Mutating a nanobody against a pyridoxamine 5'-phosphate oxidase family protein

The target is a pyridoxamine 5'-phosphate oxidase family protein from Propionibacteriaceae.

Target sequence: MAIPRDDFVRYVTDHPLGVVSTHDAERGPEAALLTLAPLPDGDVLFDTQVSSRKAHNLAADPRVALVIGTTEESSIQVEGTAAFPADAAEQRAWAAAYEARFPDSQAADAAFTIVRVHPHWLRHYIVGDTIHEGPVDWA

Starting nanobody, numbered sequentially along the chain: EVQLVESGGGLVQAGGSLRLSCVASGINIGDSKMAWYRQPPGNERDWVATILPSGTIYADSVKGRFTVSRDNAKNTLYLQMNSLEPEDTATYYCWDGYNNIWGQGTLVTVSS

The predicted pose of the binder on its target:
Amino acid sequence: MAIPRDDFVRYVTDHPLGVVSTHDAERGPEAALLTLAPLPDGDVLFDTQVSSRKAHNLAADPRVALVIGTTEESSIQVEGTAAFPADAAEQRAWAAAYEARFPDSQAADAAFTIVRVHPHWLRHYIVGDTIHEGPVDWA
Amino acid sequence: EVQLVESGGGLVQAGGSLRLSCVASGINIGDSKMAWYRQPPGNERDWVATILPSGTIYADSVKGRFTVSRDNAKNTLYLQMNSLEPEDTATYYCWDGYNNIWGQGTLVTVSS
């Protein structure tokens, strides 16, 4: 069973570093370490250069995986779908949300785009505890 | 009604250039997410480029050879294709990511 939405949002708030995994049809899976900002609905934001491999891979195939948190005590694995902003207004809104958490970021820079990940499956690993996993079922 | 109409396709020799146009009506394409795709004969549709407010993301197979631009006064998206190769032969489609609308396509044939 997946964790509650508010617990997930709190976890990402407290553990903002994560690994984003994307896929290229020829190169296969690729991973990068970056900072993640949660939204109240459970979606997760990150920024990236438009020229990055992450942006390339997600434009071709929006499926994405995340690993959030440390592996010493706990982590959350995420399977989700990435979206780019539909227009400049949405880009500004998502950038503002990201910058509120990470004010030194380049999210508003013209060369950057914000990516929004919608989770649909979670696995919460806690050392010495039962693994909790399953589809996201948040209202 | 949103309509997208591609034009500019044709027969070209390898190494040549073409510019495709995608004229939009019923929507202002100003800063909307748009894309170019292509479908080679007998194959699945391949992604070519995604146009975002912050810039354009290109497929590796076309990066450095293809360039996207917009002309907001004409409500038109362009695809400039240089150094064309036979593998670029395809029907090229413009896509409006906001409304999920496709054009009918324009055929590009690159001969060796």

All structures and binding effects here are computed predictions, and none has been measured.

With N28D and K33Q applied to CDR1, predicted binding is enhanced over the starting nanobody. Position 28 makes no lasting contact as either residue. K33 rests against the target's loop residue A86, and their backbones hydrogen bond. Q33 keeps this and adds hydrogen bonds to the backbone of target F84 and P85, a job that suits a neutral amide. That is the likelier source of the gain, though the mutations are not tested separately. Elsewhere, binder D31 now sits near the like-charged target D87, and binder D60 stops packing on target H56. This design becomes the template, the best so far, on which further mutations are made.

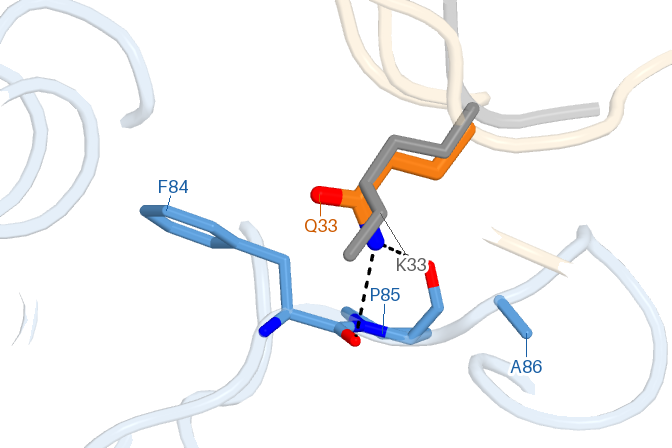
K33Q beside target F84, P85 and A86, with the old side chain gray, the new one orange and target residues blue. Here and below, any dashes link polar atoms that lie close in one sampled model; only those that persist from model to model count as bonds in the text.

For P53T with I57L, both in CDR2, predicted affinity falls far below the template's. T53 touches target D87 and A88 just as the proline does. I57 lies against target V50, F84 and the helix residues A55, H56 and A59, whereas L57 loses H56 and F84. Binder Y58 gains a backbone hydrogen bond to target H56, and binder Q33 loses its bond to target P85. Leucine branches farther from the backbone and may fit this surface less well, but losing the rigid proline could also matter. The template stays.

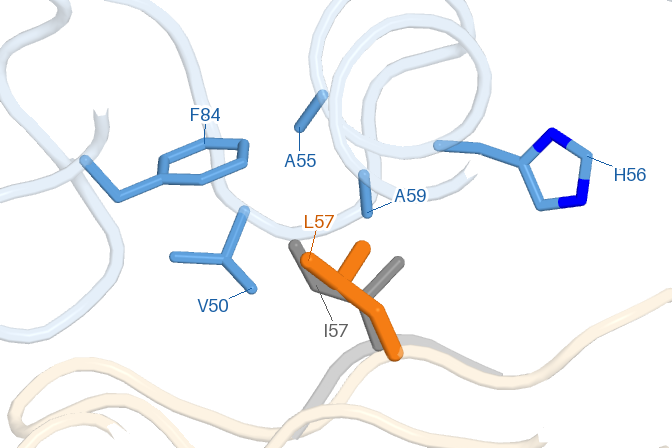
I57L among target V50, A55, H56, A59 and F84.

The S32T and T56Y variant is predicted to perform on par with the template. Position 32 in CDR1 only grazes target A86 and D87, and position 56 in CDR2 only grazes target V50, before and after. Binder D31 is no longer close to target D87, while binder Q33 loses its bond to target F84. Both mutated positions seem peripheral enough that the extra bulk finds little to grip. Neither mutation is kept.

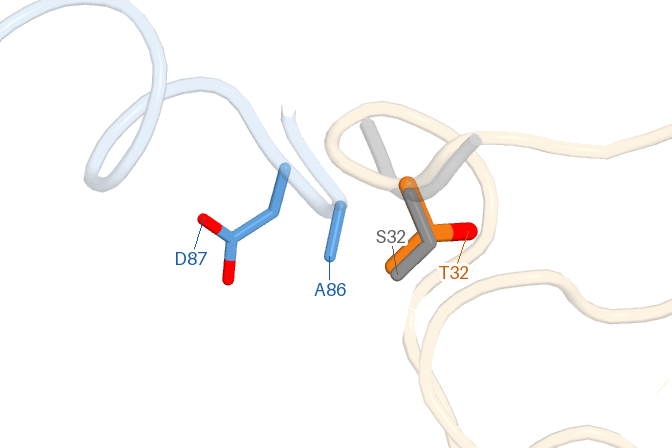
S32T next to target A86 and D87.

With P53E and T56K in CDR2, binding is expected to drop sharply. E53 still touches target A88 but gives up the proline's packing on target D87, and K56 is as marginal to target V50 as the threonine. Binder S54 also loses its hydrogen bond to the backbone of target F112, on a strand. A flexible, negative side chain is plausibly a poor replacement for proline beside an aspartate, though the lysine may share the blame.

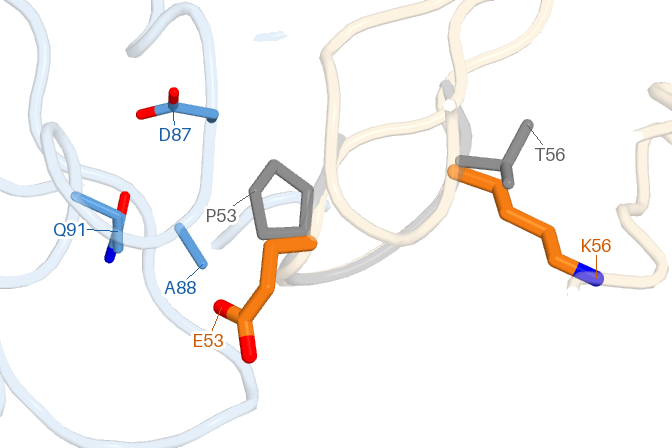
P53E and T56K, with target D87, A88 and Q91.

Combining D31E in CDR1 with L52F in CDR2 leaves predicted affinity greatly diminished. In the template, D31 packs against target A88 and hydrogen bonds to its backbone, while L52 leans on target F84. The variant cannot be placed reliably on the target, so there are no new contacts to compare. Both side chains grow, and either might upset a close fit.

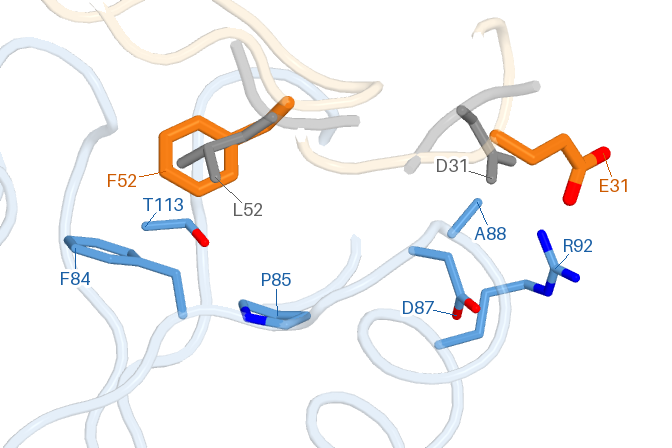
D31E and L52F, with target residues including F84, D87, A88 and T113.

The CDR2 variant with P53H and Y58H does worse than the template in the predictions. H53 keeps target A88 but loses D87, as glutamate does, and position 58 just brushes target H56 with either ring. Binder Q33 loses its bonds to the backbone of target F84 and P85. This suggests that a mutation in CDR2 can disturb the way CDR1 meets the same target loop.

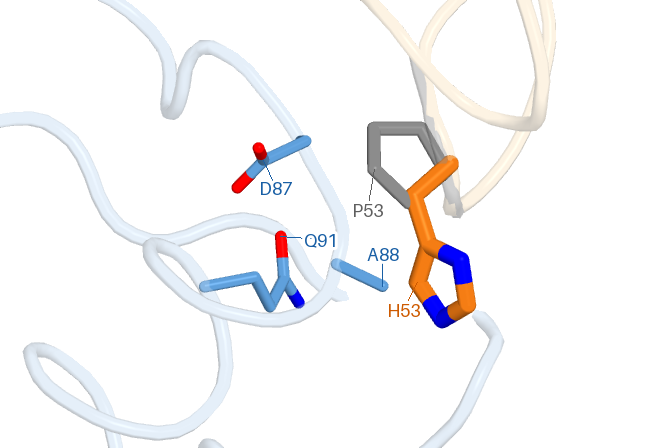
P53H near target D87, A88 and Q91.

With G55D alone, predicted binding is severely reduced, and the model finds no convincing bound arrangement. G55 in CDR2 has only glancing contact with target V50, so it is easy to mistake for a free position. Glycine needs very little room and allows backbone angles that other residues resist, and the loop may depend on either property.

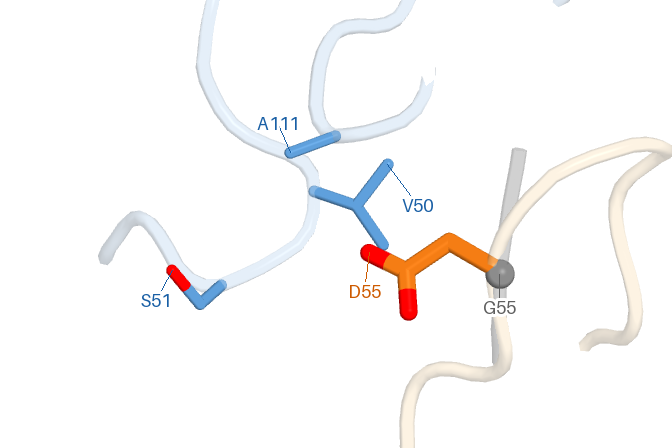
G55D laid onto the earlier design's pose, near target V50, S51 and A111.

For D31M with I57Y, modelled affinity is far below the template's, and the binding position is uncertain. Methionine removes the carboxylate next to target D87, but also replaces a short polar residue that hydrogen bonds to target A88. Tyrosine puts a large ring where I57 fits between target V50, F84 and the helix carrying H56. Either could be responsible.

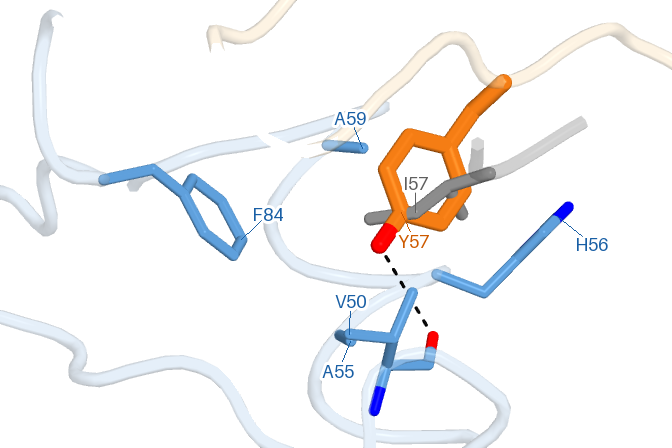
I57Y with target V50, A55, H56, A59 and F84.

The variant carrying S32H in CDR1 and N99Y in CDR3 is predicted to outperform the template. H32 skims target A86 and D87 as the serine does, and position 99 has no persistent contact before or after. The only other difference is that binder Q33 loses its bond to target F84, so the contacts do not explain the gain. Both mutations go into the new template.

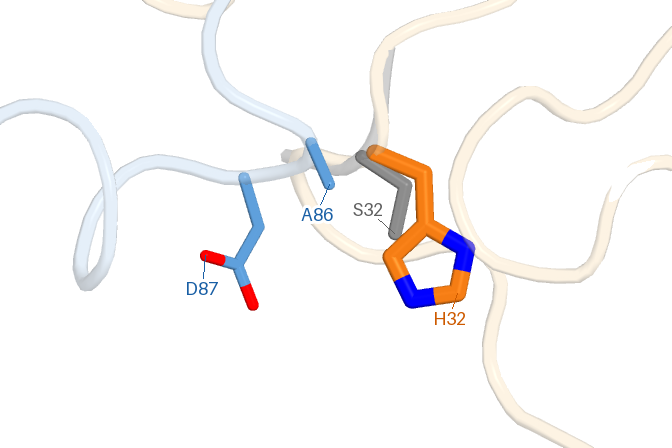
S32H beside target A86 and D87.

With D31A and G55K applied, expected binding is much weaker, and no dependable complex emerges. Alanine strips the polar group from the binder residue facing target A88, while lysine adds a long charged chain near target V50. Since a substitution at binder G55 is already enough for a large loss, this design says little about D31 itself.

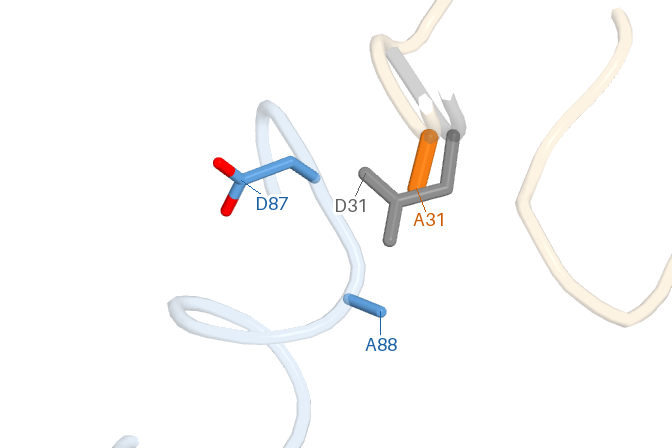
D31A laid onto the earlier design's pose, beside target D87 and A88.

S54M with I57F, both in CDR2, takes predicted affinity far below the template's. M54 packs against target V50, Q91 and T113, but the serine's hydrogen bond to the backbone of target F112 is gone. F57 keeps most of the isoleucine's partners and loses target H56, as leucine does. The added hydrophobic contact apparently cannot make up for the lost bond, the altered fit at 57, or both.

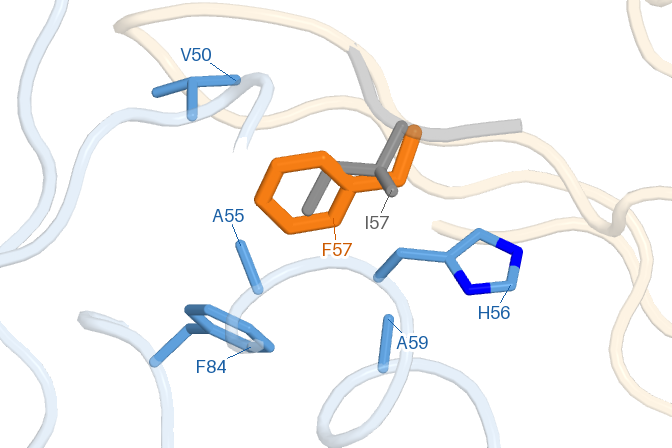
I57F against target V50, A55, H56, A59 and F84.

The L52W variant is predicted to bind far worse than the template, and its placement on the target is unreliable. Leucine at this CDR2 position packs on target F84. A bigger aromatic might look like a good partner for that ring, but this single mutation suggests there is too little room for tryptophan.

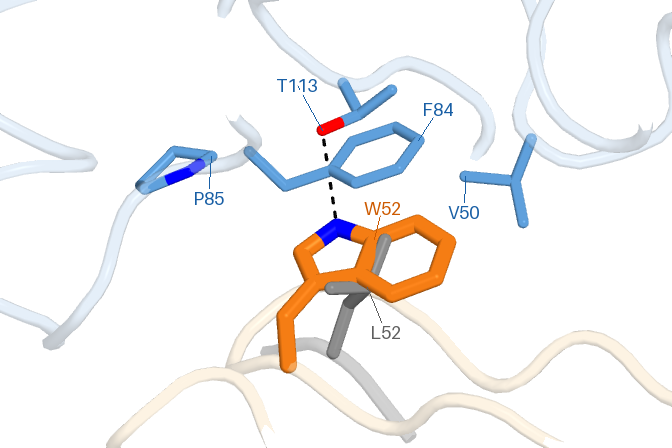
L52W with target V50, F84, P85 and T113.

With L52F and S54G, predicted binding is reduced. F52 keeps target F84 and also reaches V50 and T113. G54 trades the serine's bond to target F112 for a backbone hydrogen bond to target Q91, which binder P53 now touches too. Phenylalanine can therefore be accommodated at 52, at least beside this glycine, so D31E may have contributed to the earlier, larger loss. Even so, the wider contact does not make this pair a match for leucine and serine.

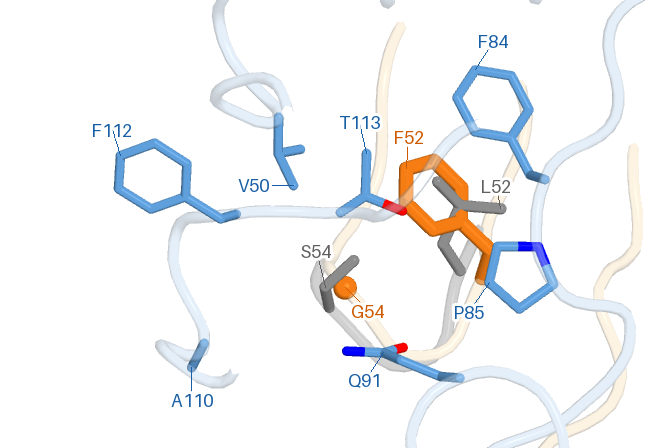
S54G and L52F, with target residues including V50, F84, Q91, F112 and T113.

G55D, now made on the template containing H32 and Y99, again leaves predicted affinity greatly diminished. In place of the glycine's light touch on target V50, there is no trustworthy complex to inspect. The mutations in CDR1 and CDR3 evidently do not make CDR2 any more tolerant of aspartate here.

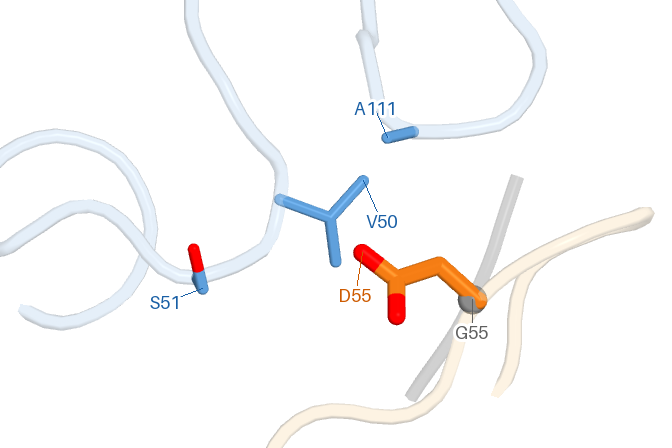
G55D laid onto the earlier design's pose, with target V50, S51 and A111.

The G55M variant performs far worse than the template in the model. Methionine does pack on target V50, but its neighbors shift. Binder S54 switches its hydrogen bond from the backbone of target F112 to that of A110, and binder I57 loses target A59. Binder Q33 regains its bond to target F84, and binder D60 is no longer near the like-charged target D24, yet these do not compensate. Since an uncharged residue also does badly, space or backbone shape is a better explanation than charge at 55.

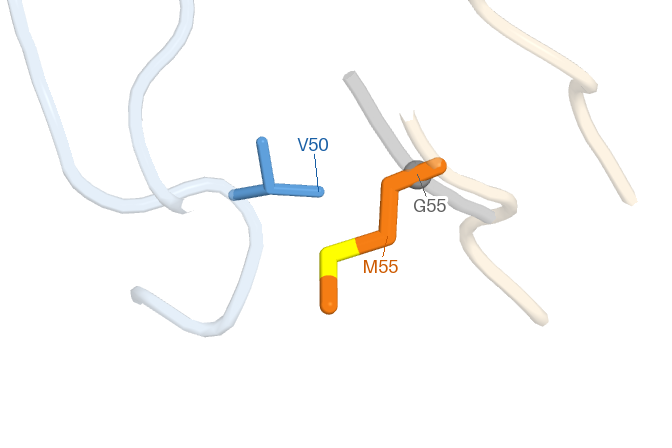
G55M next to target V50.

With Q33T in CDR1, binding is predicted to improve. In the current template, Q33 has only the packing and backbone pairing with target A86. T33 preserves these and hydrogen bonds to the backbone of target P85, while binder L52 picks up target T113. The glutamine's extra bonds come and go between designs, and a short, less flexible side chain may hold its polar group against this loop more steadily. T33 joins the template.

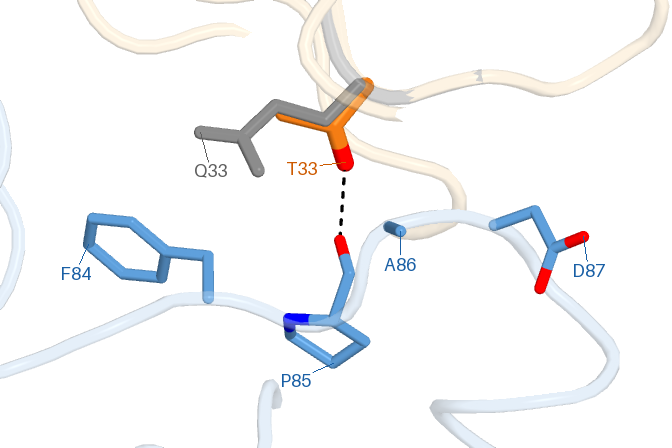
Q33T along target F84, P85, A86 and D87.

For G55W with A59T in CDR2, computed affinity is far below the template's. Binder position 59 hardly touches target H56 as either residue. W55 packs on target V50, and binder S54 again swaps target F112 for A110. Binder L52 loses target T113 and binder I57 loses target V50, although binder D31 recovers a bond to target A88 that this template lacks. The resemblance to G55M points to tryptophan as the likely cause.

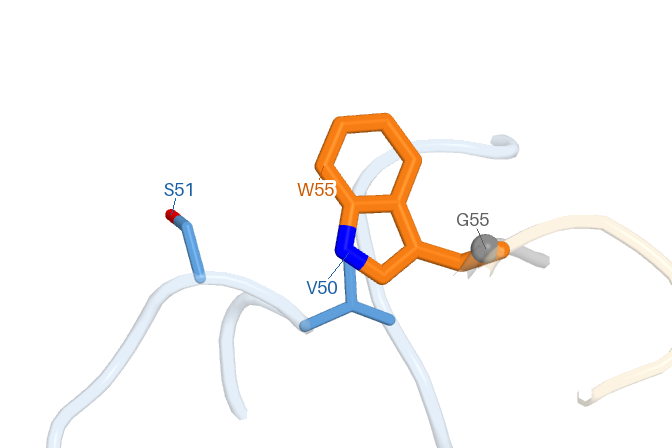
G55W near target V50 and S51.

The P53T and S54W variant is predicted to do far worse than the template. Here the template's S54 hydrogen bonds to target Q91 as well as the F112 backbone, and W54 replaces that with packing on target P85, Q91, A110 and T113. T53 loses target D87 but hydrogen bonds to the backbone of target A88, as binder D31 now does too. Binder L52 loses target T113. As with methionine, bulk at 54 seems a poor exchange for the hydroxyl, though the proline's removal may contribute.

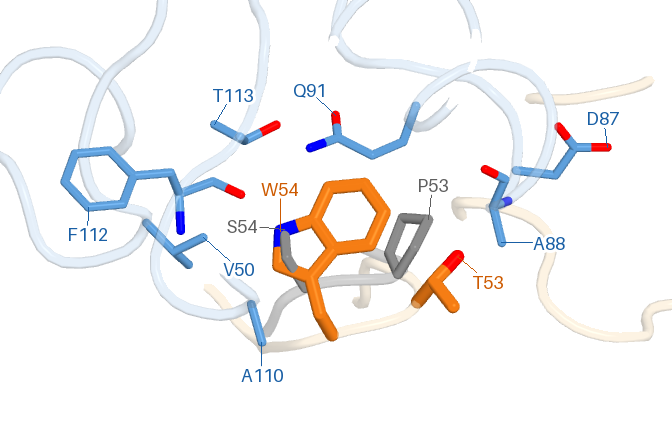
S54W and P53T, with target residues including D87, A88, Q91, F112 and T113.

The best design overall is the Q33T template, which differs from the start by N28D, S32H, K33T and N99Y. It is predicted to bind far better than the starting nanobody, with a confidently modelled interface.

Final sequence: EVQLVESGGGLVQAGGSLRLSCVASGIDIGDHTMAWYRQPPGNERDWVATILPSGTIYADSVKGRFTVSRDNAKNTLYLQMNSLEPEDTATYYCWDGYYNIWGQGTLVTVSS

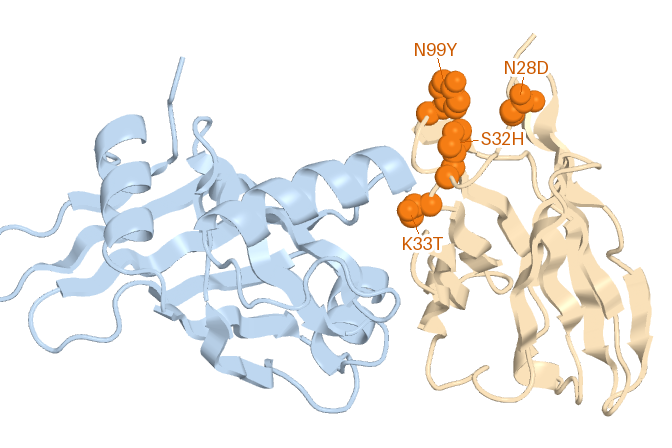
The final complex, with the target pale blue, the binder pale orange and side chains that differ from the start as orange spheres.

The predictions favor a binder that follows the backbone of the target's F84 to D87 loop with a compact polar residue at 33. Threonine does best of those tried, and Q33T is the only gain traced to a single mutation. Binder D31, P53 and Y98 cover the adjoining stretch of target A86, D87 and A88. Every design replacing D31 or P53 does worse, though always with a second mutation. On the other side, framework W47 lies on target H56, A59 and A60, while binder D60 forms a salt bridge with target R27 and hydrogen bonds to H56. Neither framework residue is tested by mutation.

In CDR2, the predictions favor the original side chains: leucine at 52 against target F84 and T113, serine at 54 for target Q91 and the F112 backbone, glycine at 55, and isoleucine at 57 across target V50, F84 and the H56 helix. The clearest things to avoid are a side chain at 55 and tryptophan at 52, followed by bulky residues at 54 and 57. Peripheral positions such as 28, 32 and 99 appear more open to change, while added hydrophobic contact in CDR2 repeatedly comes with weaker predicted binding.